A lone cysteine sits on a helix in the middle of this binding site, flanked by hydrophobic and acidic side chains, with loops nearby. It belongs to the target, an acyl carrier protein from Streptomycetaceae, and the binder is a nanobody. Every structure and binding outcome described here is computed, not measured.

Target sequence: MTALYEPIKTKLAQHFNIPEDTITPDTTFDELGLDSLGKVELLCVLQDELGLRIPATDALSAGDTTFGQAVATVEAAQADGSAGEAAQHGTTAPVAGA

Starting nanobody: QVQLQESGGGLVQPGGSLRLSCAASGTFSINFYQGWYRQAPGKERELVASISSDGSTDYAESVEGRFTISRDNVKNTLYLQMNSLKPEDTAMYYCRDFGSGSWGQGTQVTVSS

Backbone model:
Amino acid sequence: MTALYEPIKTKLAQHFNIPEDTITPDTTFDELGLDSLGKVELLCVLQDELGLRIPATDALSAGDTTFGQAVATVEAAQADGSAGEAAQHGTTAPVAGA
Amino acid sequence: QVQLQESGGGLVQPGGSLRLSCAASGTFSINFYQGWYRQAPGKERELVASISSDGSTDYAESVEGRFTISRDNVKNTLYLQMNSLKPEDTAMYYCRDFGSGSWGQGTQVTVSS
Repeated sequence: MTALYEPIKTKLAQHFNIPEDTITPDTTFDELGLDSLGKVELLCVLQDELGLRIPATDALSAGDTTFGQAVATVEAAQADGSAGEAAQHGTTAPVAGA
Repeated sequence: QVQLQESGGGLVQPGGSLRLSCAASGTFSINFYQGWYRQAPGKERELVASISSDGSTDYAESVEGRFTISRDNVKNTLYLQMNSLKPEDTAMYYCRDFGSGSWGQGTQVTVSS
């Protein structure tokens, strides 16, 4: 369990309407109903809402990636500085219409 | 920092086609995803197509079989070919470079009879 596990779990649950208690380190994204596109959207959420660096590779693209593996990969991207940049301070993305 | 500029939107009848382009001012972060999002009035932005670093593509169920994402790494341009357009495809379309976290300004697509 790491500092990023719970924040990422909360965003995954909120954004994709997944009950948090179904998300464990061994849970795969397939079991949560996230396809490859959903995993890419999670990366966007992590950058824009949590300000996290994401891995330089397609870290979540493997078919049976578990949530624990995804969190570990994101954590490694924070420590090494070899990952893609965190989103700019403040948001540049358009928001949903009012 | 990468600046992105979308183009190719417009007004088209149902069943028509459009090809969107997203030109990067610098190099796309080719070790990361790029994607096309859309936002219809009163709705949240949704990811409709993505392309990975190795060129693998994925699509939202609502557009699969009709839209094709592609990337030209030499020209640093992302494309979205949209065929068999429906009124529900009406939205502002945005491209995103995941390495830099950059968004384009958007190009309007309107499908109306």

Numbering is sequential along each chain, not by an antibody scheme. Target residues are marked as such; all others belong to the binder.

## Step 1: G99E

What happens when glutamate replaces this CDR3 glycine?

Prediction: The mutation is expected to reduce affinity and is dropped. G99's backbone hydrogen bond with target E85 gives way to a close approach of like charges, which probably repel. F32, Y33 and Y37 also lose contacts.

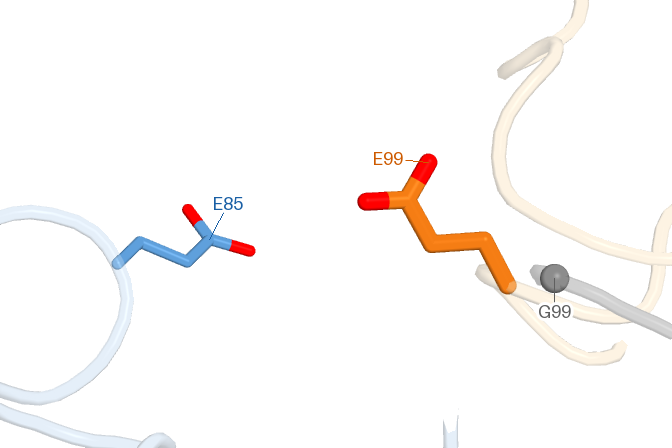
G99E beside target E85, with the old residue gray, the new one orange and the target blue. These views use one predicted model apiece and draw its polar contacts as dashes; the text goes by what most predictions agree on, which may be fewer bonds.

## Step 2: G99K + S100F

How do lysine and phenylalanine fare together in CDR3?

Prediction: They are expected to enhance affinity, and both are kept. K99 preserves the backbone bond with target E85 and adds hydrogen bonds to the backbone of target S82 and A83. F100 rests against target E85, whereas serine had no lasting partner. Either mutation could supply the gain.

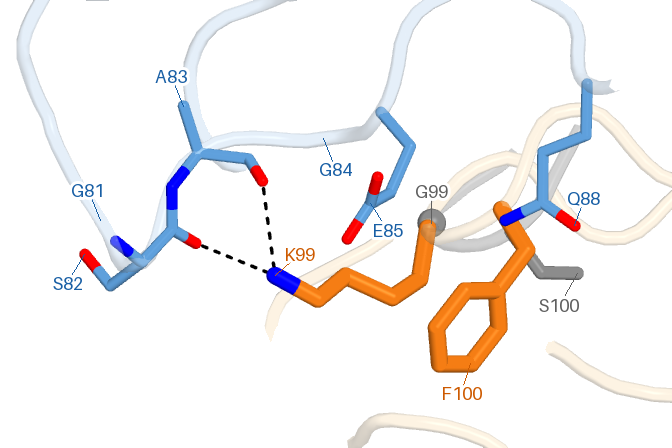
G99K + S100F with target G81 to E85 and Q88.

## Step 3: G101A

What does an added methyl group do here in CDR3?

Prediction: Enhanced affinity is expected, so A101 joins the best design so far. Glycine only grazed target Q47 and D48; alanine packs against target Q47 and A87, plausibly filling a small gap, although W103 loses contact with target P94.

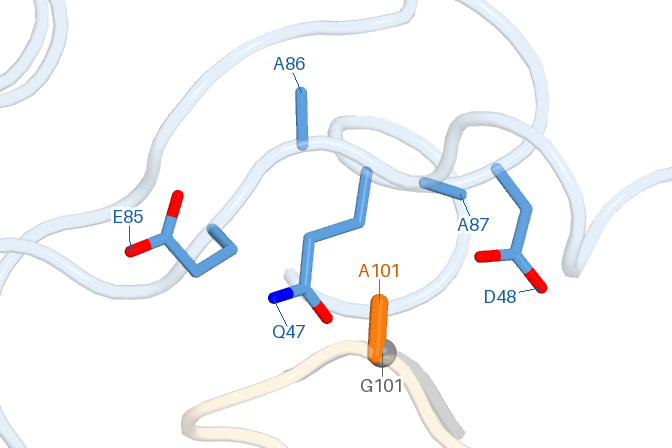
G101A among target Q47, D48 and E85 to A87.

## Step 4: F98H + K99Y

What if CDR3 takes histidine and tyrosine side by side?

Prediction: Affinity is expected to fall sharply, and neither is kept. F98 covered target V40, L43, C44 and I54, while K99 bonded to a target loop. The variant cannot be placed reliably, but polar histidine may suit that hydrophobic patch poorly.

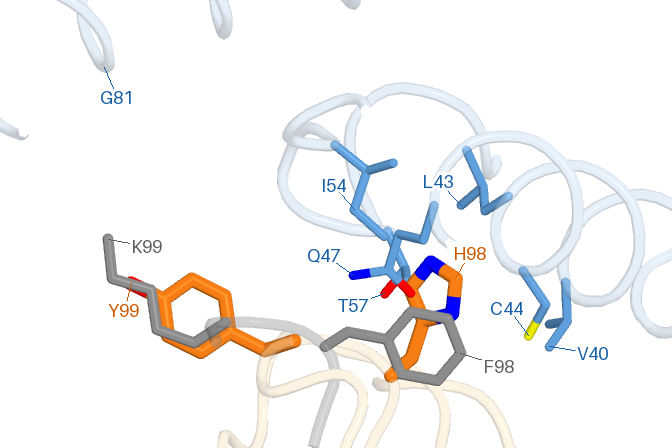
F98H + K99Y with target V40, L43, C44, Q47 and I54.

## Step 5: I30T + R96F

What follows from threonine in CDR1 and phenylalanine in CDR3?

Prediction: The pair is expected to reduce affinity greatly and is discarded. No dependable binding arrangement emerges. I30 had no stable contact, whereas R96 touched target C44, hydrogen-bonded to target Q47 and formed a salt bridge with target D48, making its loss the likelier cause.

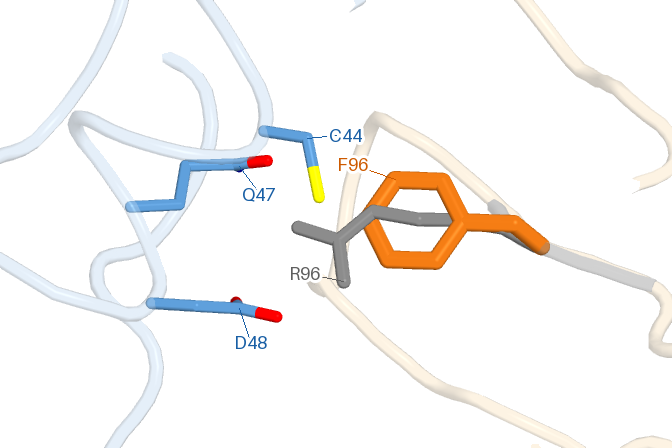
R96F, overlaid on the earlier pose, near target C44, Q47 and D48.

## Step 6: F98T + K99Q

How does CDR3 respond to two neutral polar residues?

Prediction: A large reduction in affinity is expected, so both are dropped. The backbone bonds to target Q47 and E85 survive, but F98's hydrophobic packing and K99's additional hydrogen bonds disappear, along with contacts from F32, Y33 and Y37. Backbone bonding alone seems insufficient.

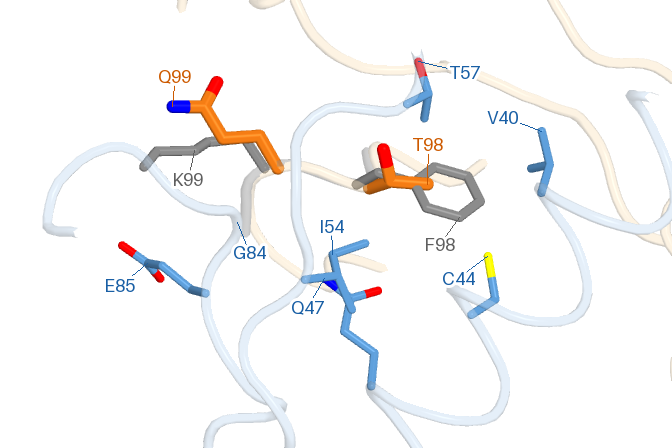
F98T + K99Q with target V40, C44, Q47, I54 and E85.

## Step 7: D54E

Does lengthening this CDR2 acid matter?

Prediction: Expected affinity is essentially unchanged, and the mutation is not adopted. Aspartate has no persistent contact in the best design so far. Glutamate comes near the like charge of target D58, apparently at little cost.

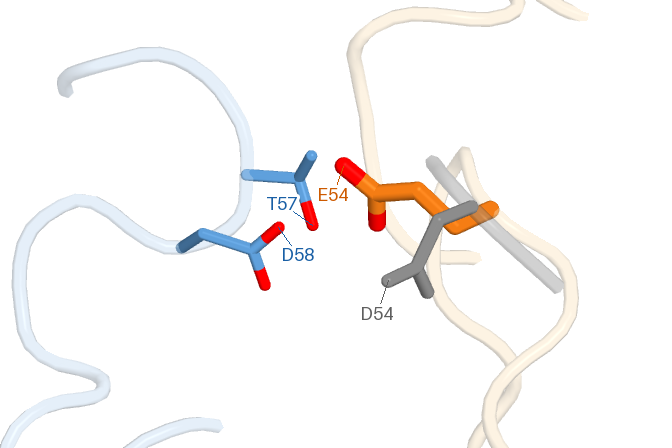
D54E near target T57 and D58.

## Step 8: F32L + F98H

What if phenylalanines in CDR1 and CDR3 become leucine and histidine?

Prediction: This is expected to reduce affinity severely, so both phenylalanines stay. F32 lay against target I54, A56, A83 and G84, and F98 against the hydrophobic patch. The variant's placement is uncertain, and the two effects cannot be separated.

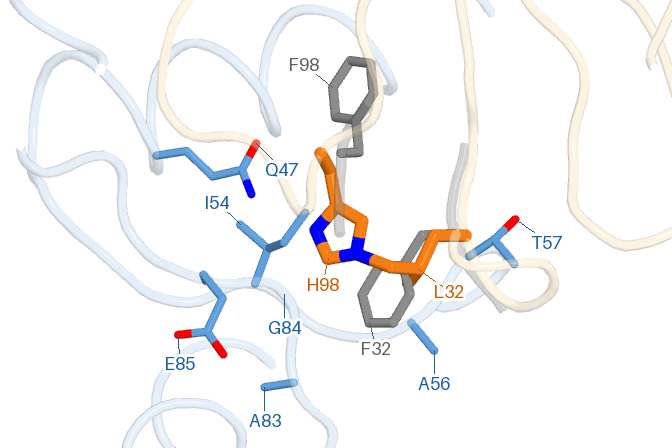
F32L + F98H, overlaid on the earlier pose, with target Q47, I54, A56, A83 and G84.

## Step 9: S50F + D58Y

What do two aromatic rings do in CDR2?

Prediction: They are expected to reduce affinity and are set aside. F50 extends serine's contact with target V40 to target S36 and L37, and Y58 touches target S36 as aspartate did. However, F32, L47 and R96 each lose packing, suggesting that the bulk shifts the interface.

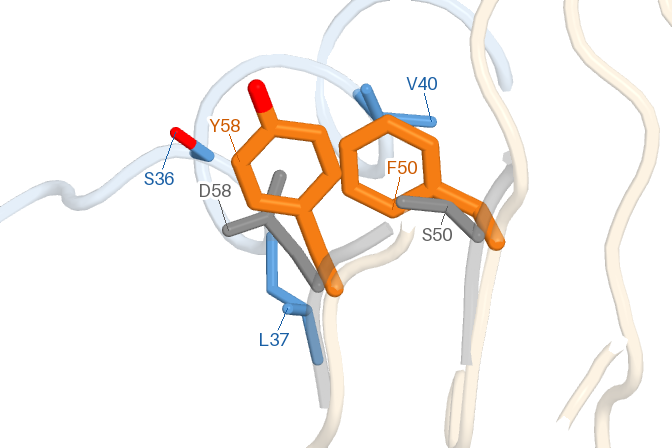
S50F + D58Y beside target S36, L37 and V40.

## Step 10: F32G + F100E

How do glycine in CDR1 and glutamate in CDR3 affect binding?

Prediction: Greatly reduced affinity is expected, and neither carries forward. The new contacts are too uncertain to describe. Glycine removes the ring that spanned two target loops, and glutamate may repel target E85, which F100 rested against.

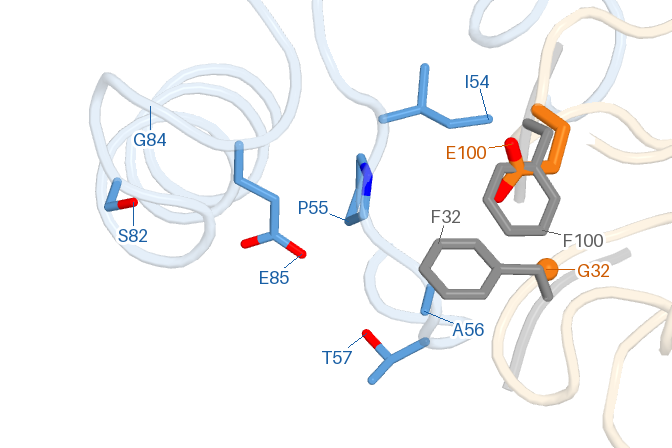
F32G + F100E with target I54 to T57, S82, G84 and E85.

## Step 11: F32Y

What comes of adding a hydroxyl to this CDR1 ring?

Prediction: The mutation is expected to reduce affinity, so F32 remains. Tyrosine keeps the old packing, adds target P55, and makes hydrogen bonds with target T57, S82 and G84. N31 also gains a bond, while binder D58 leaves target S36. These contacts do not explain the decline.

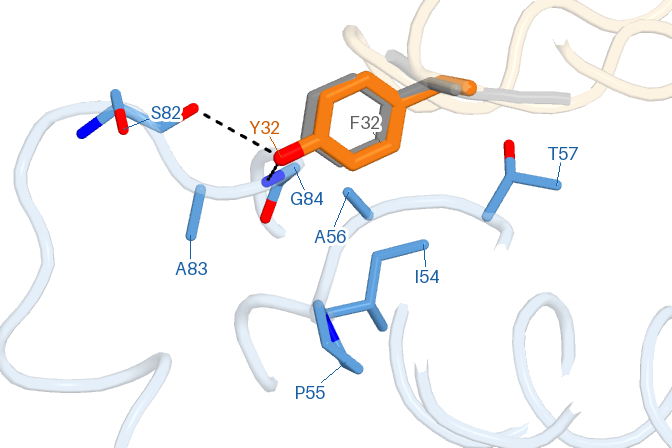
F32Y among target I54 to T57 and S82 to G84.

## Step 12: A101P

How does proline compare with alanine in CDR3?

Prediction: It is expected to reduce affinity steeply and is dropped. Proline retains contact with target Q47 and A87 and adds target E85, and Y33 gains a bond to target T57. Yet F32, Y37 and R96 lose interactions with target I54, E41 and C44, respectively. The rigid ring may distort CDR3.

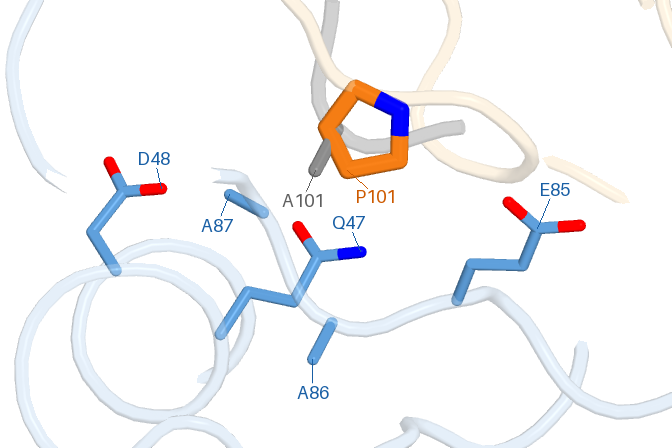
A101P with target Q47, D48 and E85 to A87.

## Step 13: Y33E + F98I

What happens with glutamate in CDR1 and isoleucine in CDR3?

Prediction: Expected affinity is much reduced, and the pair is discarded. Both original rings touched target V40 and L43; the variant has no trustworthy placement. Glutamate may be unwelcome near target D58, and isoleucine may fill the patch less well than phenylalanine.

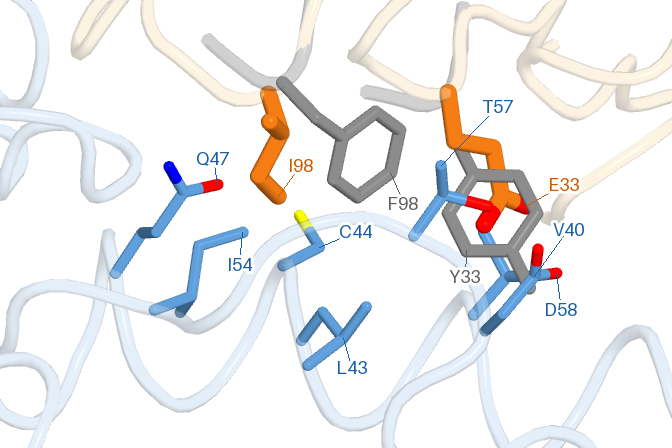
Y33E + F98I, overlaid on the earlier pose, with target V40, L43, C44, I54 and D58.

## Step 14: N31Q + K99Y

What about a longer amide in CDR1 with tyrosine in CDR3?

Prediction: Together they are expected to reduce affinity greatly, so neither stays. Q31 only brushes target A56 and T57, losing N31's backbone bond to the latter. Y99 holds none of lysine's bonds, and F32, F100 and A101 lose target G84, E85 and A87, as though that loop has been released.

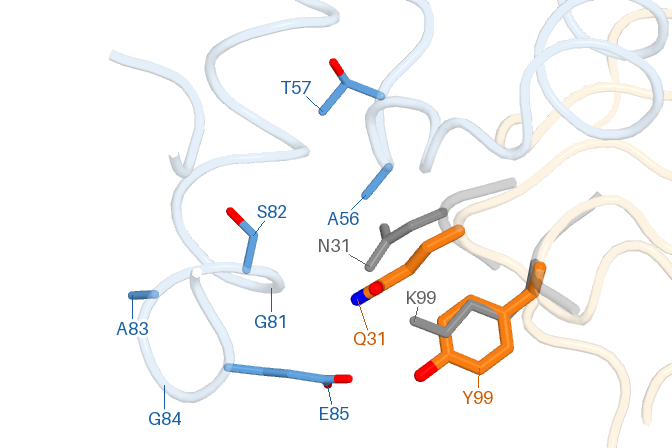
N31Q + K99Y with target A56, T57 and G81 to E85.

## Step 15: T57P

What is the effect of proline in CDR2?

Prediction: Affinity is expected to stay about level, and threonine is retained. Neither residue engages the target consistently, which may explain the tolerance, although binder D58 loses its packing against target S36.

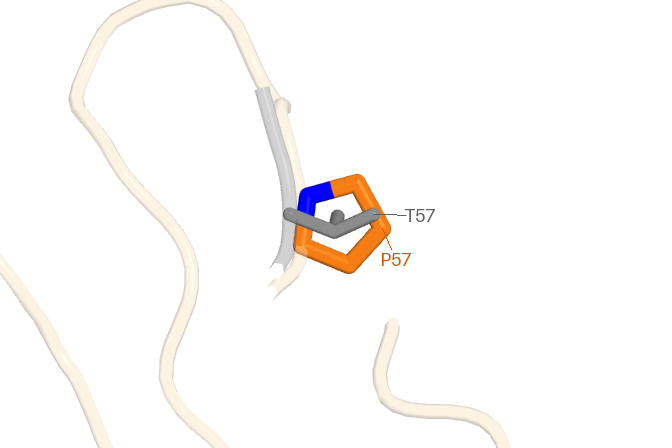
Binder T57P, with no target residue near enough to draw.

## Step 16: R96W

How does tryptophan compare with this CDR3 arginine?

Prediction: A severe reduction in affinity is expected, so R96 stays. The complex cannot be modelled with confidence. Like phenylalanine in step 5, tryptophan cannot reproduce the salt bridge with target D48, suggesting that the position needs arginine's charge, its slender shape, or both.

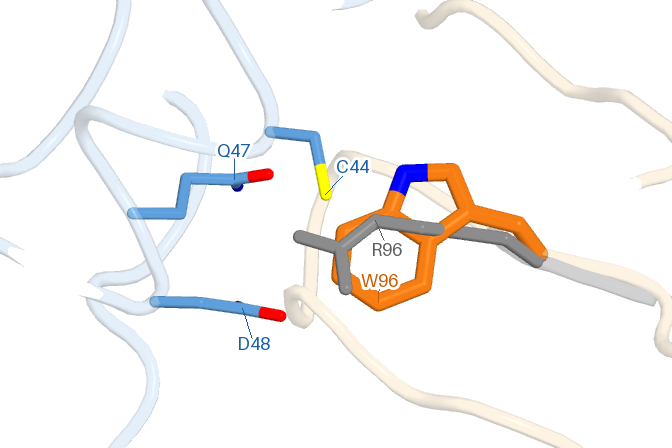
R96W, overlaid on the earlier pose, near target C44, Q47 and D48.

## Step 17: Y33R + D54E

What results from arginine in CDR1 alongside glutamate in CDR2?

Prediction: The pair is expected to enhance affinity, and both are kept. R33 retains tyrosine's packing with target V40 and T57, gives up target L43, and adds a backbone hydrogen bond to target T57 and a salt bridge with target D58. E54 also approaches that acid.

N31 and F98 gain contacts on the same target loop, while S50 loses target V40 and F98 loses target L43. Since D54E alone changed little, arginine probably supplies the gain.

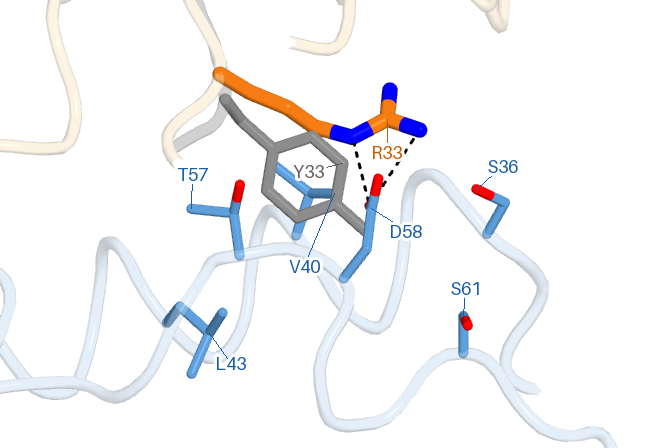
Y33R with target V40, L43, T57 and D58.

## Step 18: F32W

What does a larger ring do here in CDR1?

Prediction: It is expected to reduce affinity sharply and is not kept. Tryptophan touches the same target residues as phenylalanine, but neighbouring N31 loses its packing with target A56 and its hydrogen bonds with target T57. The extra bulk may push it away.

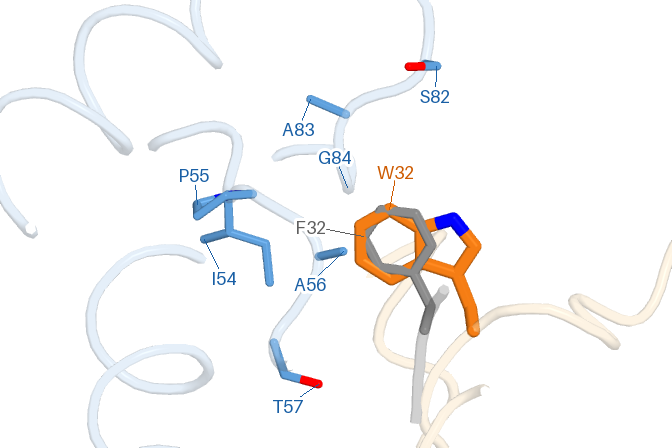
F32W among target I54 to T57 and S82 to G84.

## What this target wants

The best design overall carries Y33R + D54E + G99K + S100F + G101A, which together are expected to enhance affinity greatly over the start.

Final nanobody: QVQLQESGGGLVQPGGSLRLSCAASGTFSINFRQGWYRQAPGKERELVASISSEGSTDYAESVEGRFTISRDNVKNTLYLQMNSLKPEDTAMYYCRDFKFASWGQGTQVTVSS

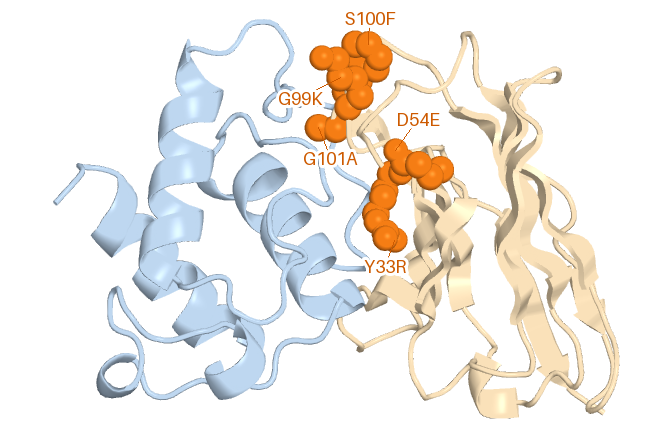
The final complex, with the target pale blue, the binder pale orange and the mutated side chains as orange spheres.

The predictions favor phenylalanine at binder positions 98 and 32, the first over target V40, C44 and I54, the second between the loops bearing target A56 and G84. Around them, they favor positive side chains: R96 for target D48, R33 for target D58, and K99 for the backbone of target S82 and A83. Small alanine suits position 101, and F100 packs against target E85, though its contribution is never isolated. N31 bonds with target T57, while framework Y37, L47 and W103, never mutated here, contact the helical face.

The predictions argue against resizing F32, aromatics at 96, glutamate at 99 and proline at 101. Every replacement of F98 also fares badly, though always with a second mutation, and paired aromatics at binder positions 50 and 58 lower expected affinity. Extra local contacts are no guarantee of a gain, especially when established ones are lost elsewhere.